Student: The target is the lineage-specific thermal regulator protein from Bacillota.

Target sequence: MADANEHLDKIMQELRRGTITIGALSQLSEPQYGYSLVTMLHEKGIHVEPGTLYPLLRRLEKQGLLDSTWDTNESRPRKYYVLSKTGKEVFDLLVVEWKNIAASMDQVIENKRGDENGDD

Starting minibinder: DLEDLTEEEKERLETKLFKKLFKEFEKEMKKKKKELKKKGFSKEEIKDIIAYYLFEFLMGFDKFADEYF

Backbone model:
């Protein structure tokens, strides 16, 4: 059990890298700053550290999927991120692709589990 | 020299560098928070000050990374 949990944790890290991008994009229909995004994702069960999230946001901006604005007019100056026009279009397509992946994975896993459950 | 690296390799190096620098930044901010509490700053004043330091850190990293990555 302890050894299995260590293996699971490693595999889960690989899986999480892909899903954090979808999670971040999902929260950026309105402008957000980094700590608000961390908090919003944590509240939804997606645990990401700022040290991981900030480089991702920067990469997405360089790719043209996010726009950013430095706001110095408040008592807490911040960098805000929001989906660009291209980012919105890509996110909509990504949701469809995610649903296809999830359905395919459920089918693969159900066929495996169905065989085992059928023997029970 | 970074010119020989693929875009994927540059992104990986940028991420590793940011994580290292951000970890040190967080350690410094924990010390700063304690210092400000001892000086009598309110919780909200401390949040304002820490937010300013975070803003400067992110802006400085963006300028550096834009030049090298």
């Amino acid at each position: 059990m302890a050894d299995a949990n260590e293996h699971l944790d490693k595999i889960m890290q690989e899986l999480r890298r892909g899903t954090i991008t979808i999670g971040a994009l999902s929260q950026l229909s309105e402008p957000q700053y980094g700590y608000s995004l961390v908090t919003m994702l944590h509240e939804k069960g997606i645990h990401v550290e700022p040290g991981t999230l900030y480089p991702l946001l920067r990469r997405l901006e360089k790719q043209g999927l996010l726009d950013s604005t430095w706001d110095t007019n408040e008592s807490r100056p911040r960098k805000y991120y929001v989906l660009s026009k291209t980012g919105k279009e890509v996110f909509d397509l990504l949701v469809v692709e995610w649903k296809n992946i999830a359905a395919s994975m459920d089918q693969v896993i159900e066929n495996k589990r169905g065989d085992e459950n059928g023997d029970d | 020299d970074l010119e020989d690296l693929t875009e994927e390799e540059k992104e990986r190096l940028e991420t590793k560098l940011f994580k290292k620098l951000f970890k040190e930044f967080e350690k410094e901010m924990k010390k700063k928070k304690k210092e400000l509490k001892k000086k009598g700053f309110s919780k909200e004043e401390i949040k304002d000050i820490i937010a300013y330091y975070l803003f400067e850190f992110l802006m400085g990293f963006d300028k550096f990374a834009d030049e090298y990555f």

Tutor: All structures and outcomes here are a model's predictions, plausible but not verified by measurement.

Student: Binder E26, in helix 1, has no steady contact with the target. How does binding shift, if at all, with E26H?

Tutor: Predicted binding hardly shifts. Histidine finds no lasting partner either, which probably explains it, and the parent stays.

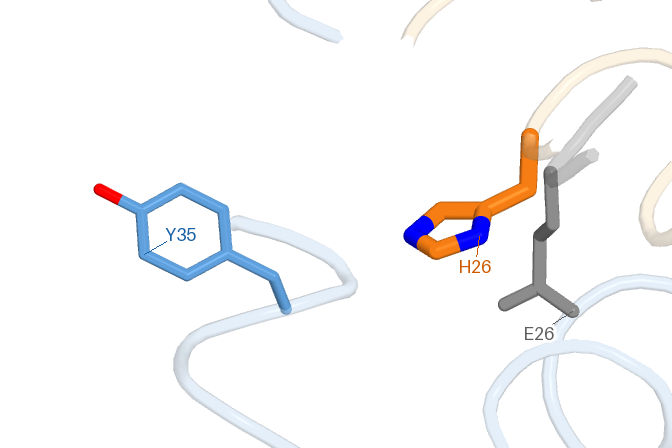
E26H near target Y35, with the old side chain gray, the new one orange and the target blue. Throughout, dashed lines are the polar contacts of just the one model drawn; a bond that most other predictions lack is treated as absent in the text.

Student: Binder F22 rests on target P50, E44 pairs with target R76, and D62 forms salt bridges with target R58 and K79 while touching W70. Would skipping F22P/E44K/D62Y mean missing a better binder?

Tutor: No, predicted binding falls steeply, and the model cannot place this design reliably. Proline may disrupt helix 1, and the other mutations remove acids facing basic residues, but their effects can't be separated.

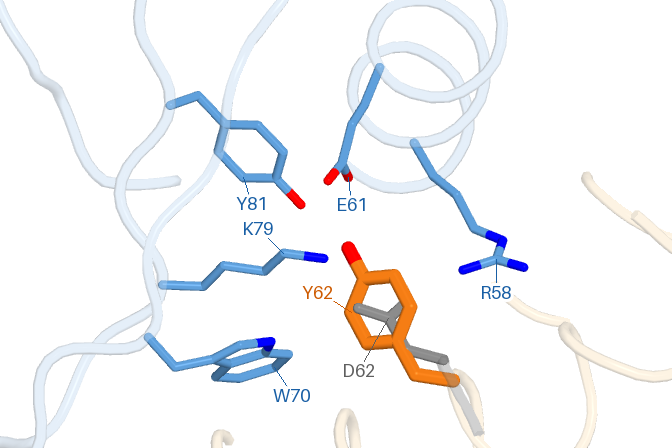
D62Y laid onto the parent's pose, near target R58, W70 and K79.

Student: Binder D48 pairs with target R76, F55 lies against target W70, T72, P77 and R78, and F61 grazes target R58. Does D48A/F55Q/F61Q improve affinity?

Tutor: No, predicted affinity is far poorer, with no dependable bound structure. Giving up a salt bridge and a broad nonpolar contact together may cost too much.

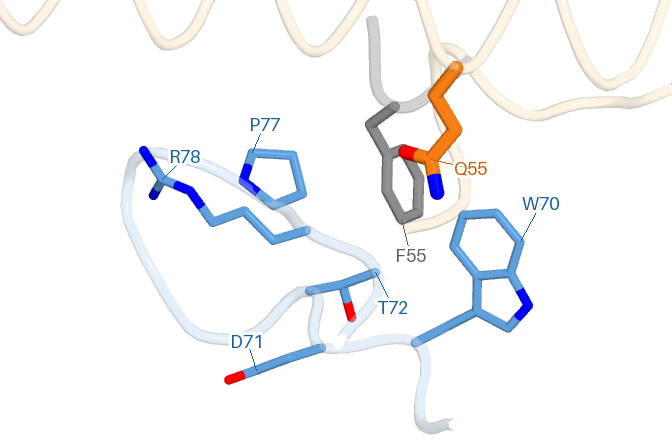
F55Q superimposed on the parent's pose, beside target W70, T72, P77 and R78.

Student: Binder K19 touches target G51 and T52. How does K19S look for binding?

Tutor: Unremarkable, with predicted binding about level, so K19 stays. Serine hydrogen-bonds to the backbone of target G51, perhaps making up for the lost packing.

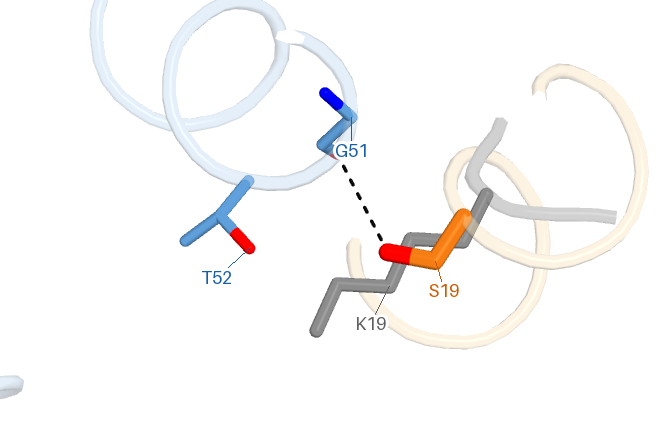
K19S beside target G51 and T52.

Student: Binder F18 covers target G51, Y54 and P55, L54 touches target Y35, and D66 pairs with target R58. Which way does F18L/L54V/D66E move binding?

Tutor: Sharply downward in the prediction, leaving no trustworthy complex. Each mutation keeps its chemical class, so shape and reach may matter here, though no single change can be blamed.

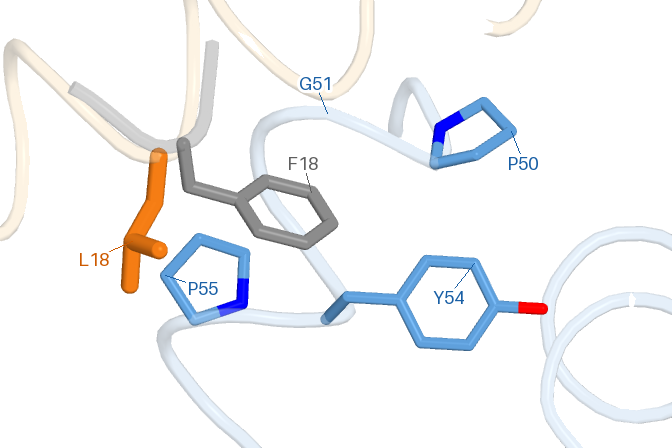
F18L laid onto the parent's pose, with target P50, G51, Y54 and P55.

Student: I'm tempted to drop F22L, which replaces the binder ring lying on target P50. Would I miss a better binder?

Tutor: Yes, it is predicted to bind better, and it becomes the parent. Leucine touches the same P50, so the contacts don't explain the gain. A smaller nonpolar side chain may fit more easily and, unlike proline, suits a helix.

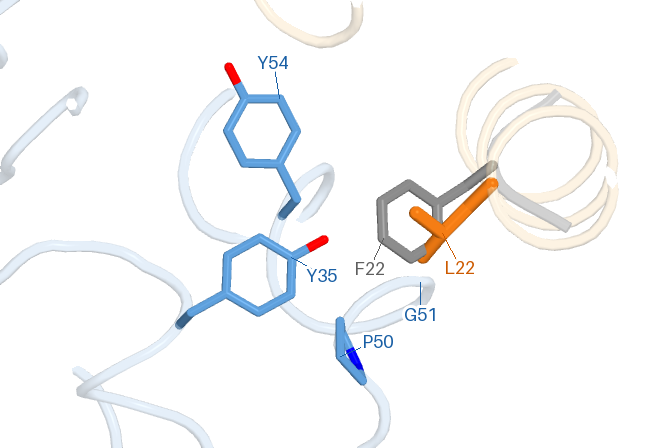
F22L among target Y35, P50, G51 and Y54.

Student: Binder K47 leans on target R76, D66 pairs with target R58, and the backbone of F69 hydrogen-bonds to target K62. Does K47Q/D66Q/F69D beat the new parent's affinity?

Tutor: No, expected affinity is much poorer, and the binder's placement becomes uncertain. Neutralizing D66 could weaken the hold on R58, but the other mutations may contribute.

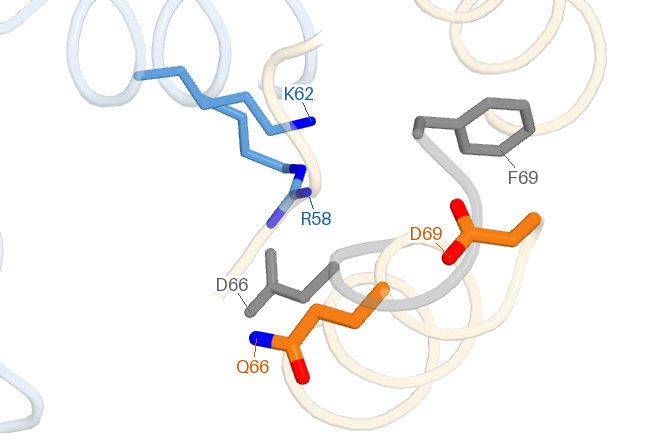
D66Q and F69D superimposed on the parent's pose, near target R58 and K62.

Student: In binder helix 2, Y52 only brushes target P77, while F55 sits against target W70, T72 and P77. How does Y52W/F55K look?

Tutor: Promising: modelled binding improves, and both mutations carry forward. W52 lies against target T72 and P77 and hydrogen-bonds to the backbone of S75. K55 keeps the phenylalanine's partners, presumably through its hydrocarbon stem. Elsewhere, binder E14 gains a salt bridge to target R59 and A51 reaches target P77, while M59 loses its packing against target W70. The larger ring at 52 plausibly helps, but neither mutation appears alone.

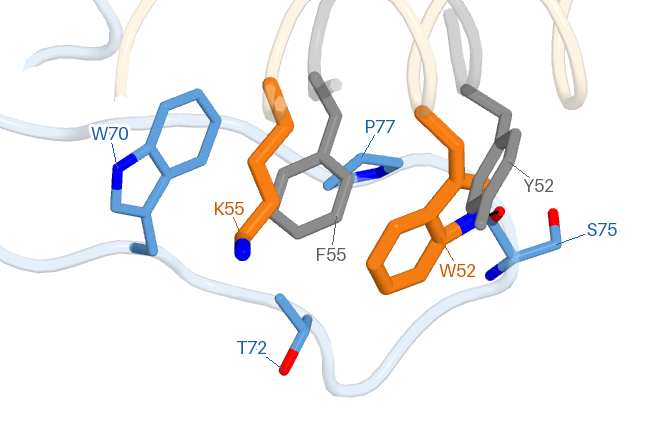
Y52W and F55K with target W70, T72, S75 and P77.

Student: Binder D62 now touches and hydrogen-bonds to target Y54, besides bridging target R58 and K79. Does D62T shift binding?

Tutor: It shifts far downward in the model, which finds no convincing bound arrangement. This mutation stands alone, so it singles out the aspartate. Neutral, branched threonine probably cannot hold the basic side chains as a carboxylate does.

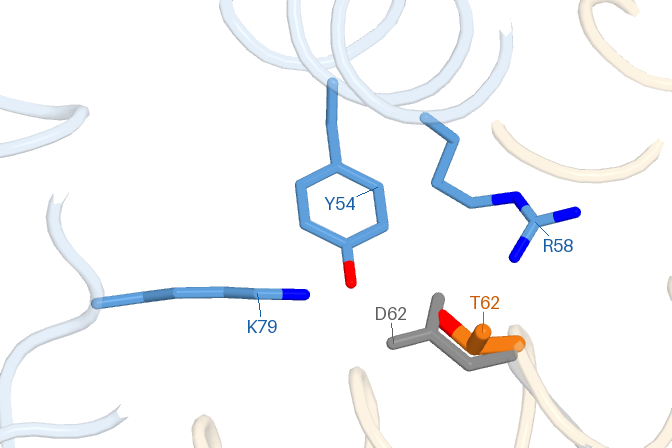
D62T laid onto the parent's pose, near target Y54, R58 and K79.

Student: Binder L54 has no steady target contact in this parent. Would leaving out L54F cost me a better binder?

Tutor: No, it is expected to bind about the same, so L54 stays. Phenylalanine doesn't engage the target either. Target K62 gains a salt bridge with binder D66 and loses its bond to the backbone of binder F69, possibly an even trade.

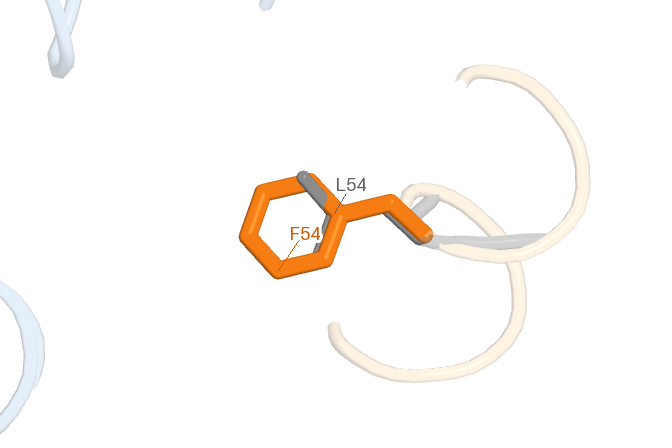
L54F, with no target residue close enough to be drawn.

Student: Binder E44 forms a salt bridge with target R76, K47 rests against that same arginine, and M59 skims target W70. Does E44S/K47E/M59D give better affinity than the parent?

Tutor: Yes, predicted affinity is better, and this design becomes the parent. E47 takes over the salt bridge, S44 hardly reaches R76, and D59 hydrogen-bonds to W70. Replacing a positive neighbor of arginine with an acid makes chemical sense, though the new hydrogen bond may share the credit.

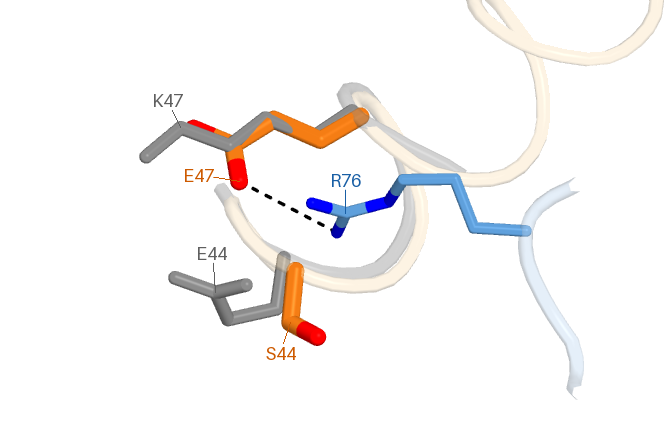
E44S and K47E beside target R76.

Student: Binder E11 forms salt bridges with target R17 and R59, and also has packing and a backbone hydrogen bond with R59. How does E11N look?

Tutor: Unremarkable: computed binding is essentially unchanged, and the parent stays. Asparagine loses the salt bridges but keeps the other contacts, suggesting that this charge is dispensable.

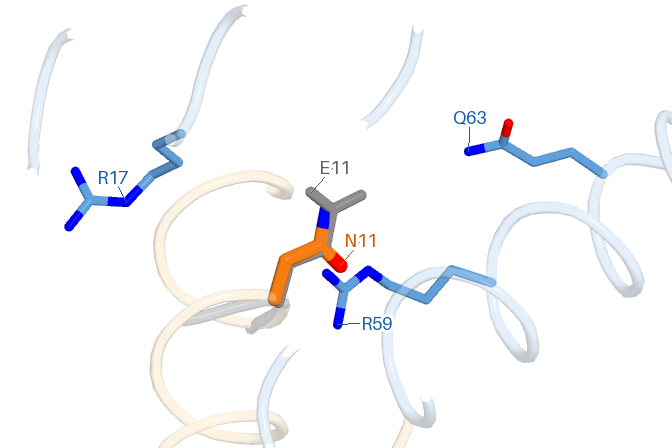
E11N near target R17, R59 and Q63.

Student: E11D/F41Y shortens that same partner of target R17 and R59, and changes binder F41, a loop residue with no steady target contact. Does binding shift?

Tutor: Not appreciably in the prediction, so neither mutation is kept. D11 retains the interactions with R59 but loses R17, which seems to matter little. Y41 stays out of the interface.

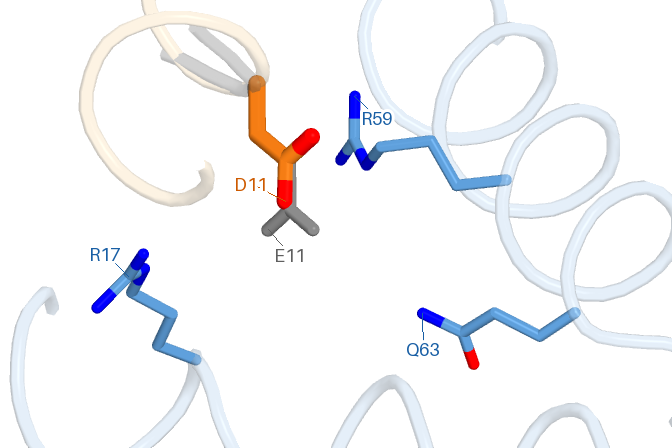
E11D with target R17, R59 and Q63.

Student: Binder S44 grazes target R76, A51 sits against target R76 and P77, and D62 holds target Y54, R58 and K79. Would I lose a better binder by dropping S44A/A51Q/D62E?

Tutor: No, drop it; predicted binding declines. A44 and Q51 keep the same neighbors. E62 still pairs with K79 and touches R58, but loses Y54 and the R58 salt bridge. Among other changes, binder E47 loses its bridge to target R76, while binder A65 gains contact with R58. Glutamate may be too long for its site, although the bulkier Q51 could also disturb the fit.

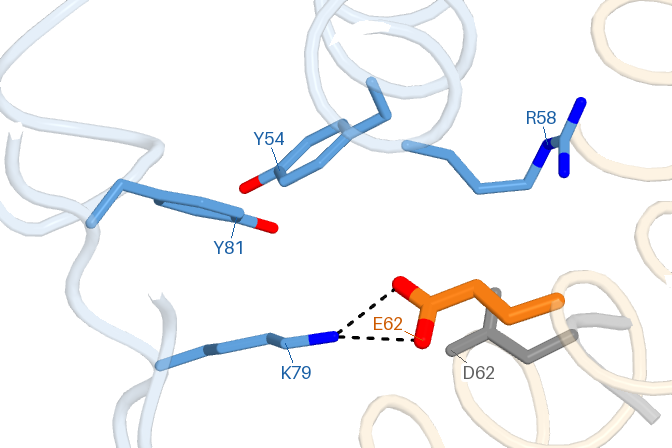
D62E among target Y54, R58, K79 and Y81.

Student: Binder E11 pairs with target R17 and R59, whereas binder K31 has no lasting target contact. Does E11D/K31A raise affinity?

Tutor: No, modelled affinity is about equal, and the parent stands. D11 keeps the packing and salt bridge with R59 but loses R17 and the backbone hydrogen bond. A31 finds no partner. Position 11 again looks tolerant.

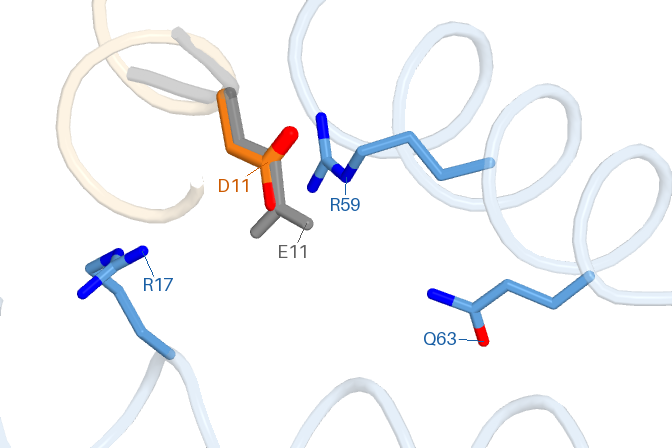
E11D beside target R17, R59 and Q63.

Student: Binder W52 contacts target T72, P77 and the S75 backbone, and D62 engages target Y54, R58 and K79. How does W52M/D62E look?

Tutor: Poor; predicted binding deteriorates, so the parent stays. M52 keeps only P77. E62 again loses Y54 and the R58 salt bridge, and here it approaches the like charge of target E61. Binder T15 also loses its contacts with target P55 and R59. The repeated pattern casts suspicion on glutamate at 62, but losing the tryptophan may hurt too.

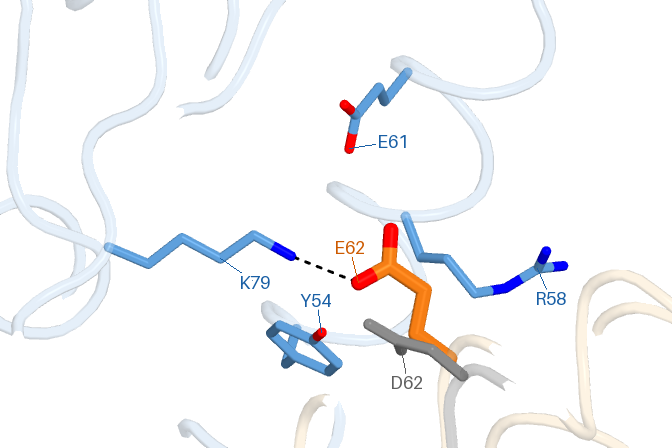
D62E near target Y54, R58, E61 and K79.

Student: Binder T15 touches target P55 and hydrogen-bonds to R59, F18 covers target G51, Y54 and P55, and E47 pairs with target R76. How does binding shift with T15S/F18V/E47D?

Tutor: Steeply downward in the prediction, with no reliable placement to inspect. Every side chain shrinks and may fall short of its partners. Both designs that shrink F18 fare badly, though each carries other mutations.

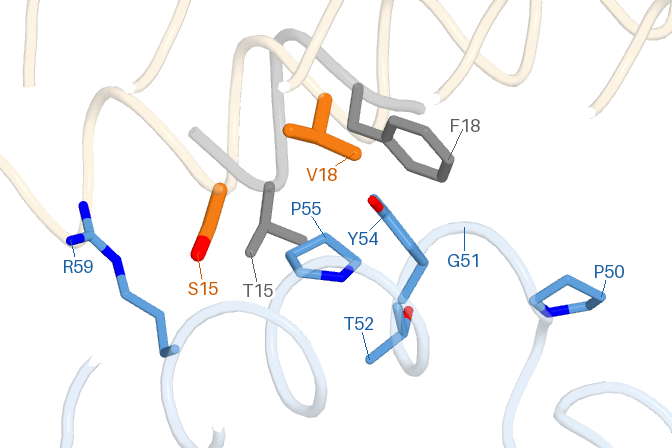
T15S and F18V with target G51, Y54, P55 and R59.

Student: Which design comes out best overall?

Tutor: The one carrying F22L/E44S/K47E/Y52W/F55K/M59D. It is predicted to bind far better than the start, and its interface is modelled with confidence.

Its sequence: DLEDLTEEEKERLETKLFKKLLKEFEKEMKKKKKELKKKGFSKSEIEDIIAWYLKEFLDGFDKFADEYF

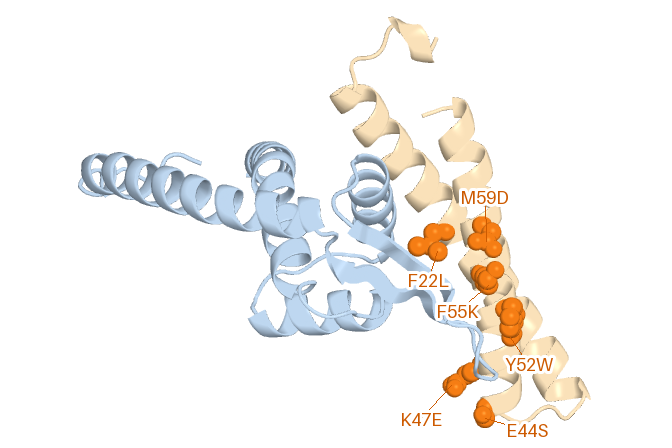
The whole final complex, with the target pale blue, the binder pale orange and side chains that differ from the start as orange spheres.

Student: So what does this target want from a binder?

Tutor: The predictions favor well-placed acids facing its basic residues. The clearest case is aspartate at binder position 62, meeting target Y54, R58 and K79. Binder E14 and D66 also pair with target R58, while binder E47 and D48 hold target R76.

They also favor close packing. On binder helix 1, that means an aromatic F18 over target G51, Y54 and P55, and leucine in preference to phenylalanine at 22. On helix 2, it means W52 against the target loop around T72 and P77, with a small A51 nearby. Binder K55 and L58 lie against target W70, and D59 adds a hydrogen bond to it. Apart from L22 and D62, these preferences rest on grouped mutations or contacts alone.

The predictions argue against replacing D62, even with glutamate, and less certainly against shrinking F18 or W52, changing D48 or D66, or putting proline in helix 1. The substitutions at binder positions 11, 19, 26, 31 and 41 make little predicted difference, so even a salt bridge, like those of E11, need not be essential.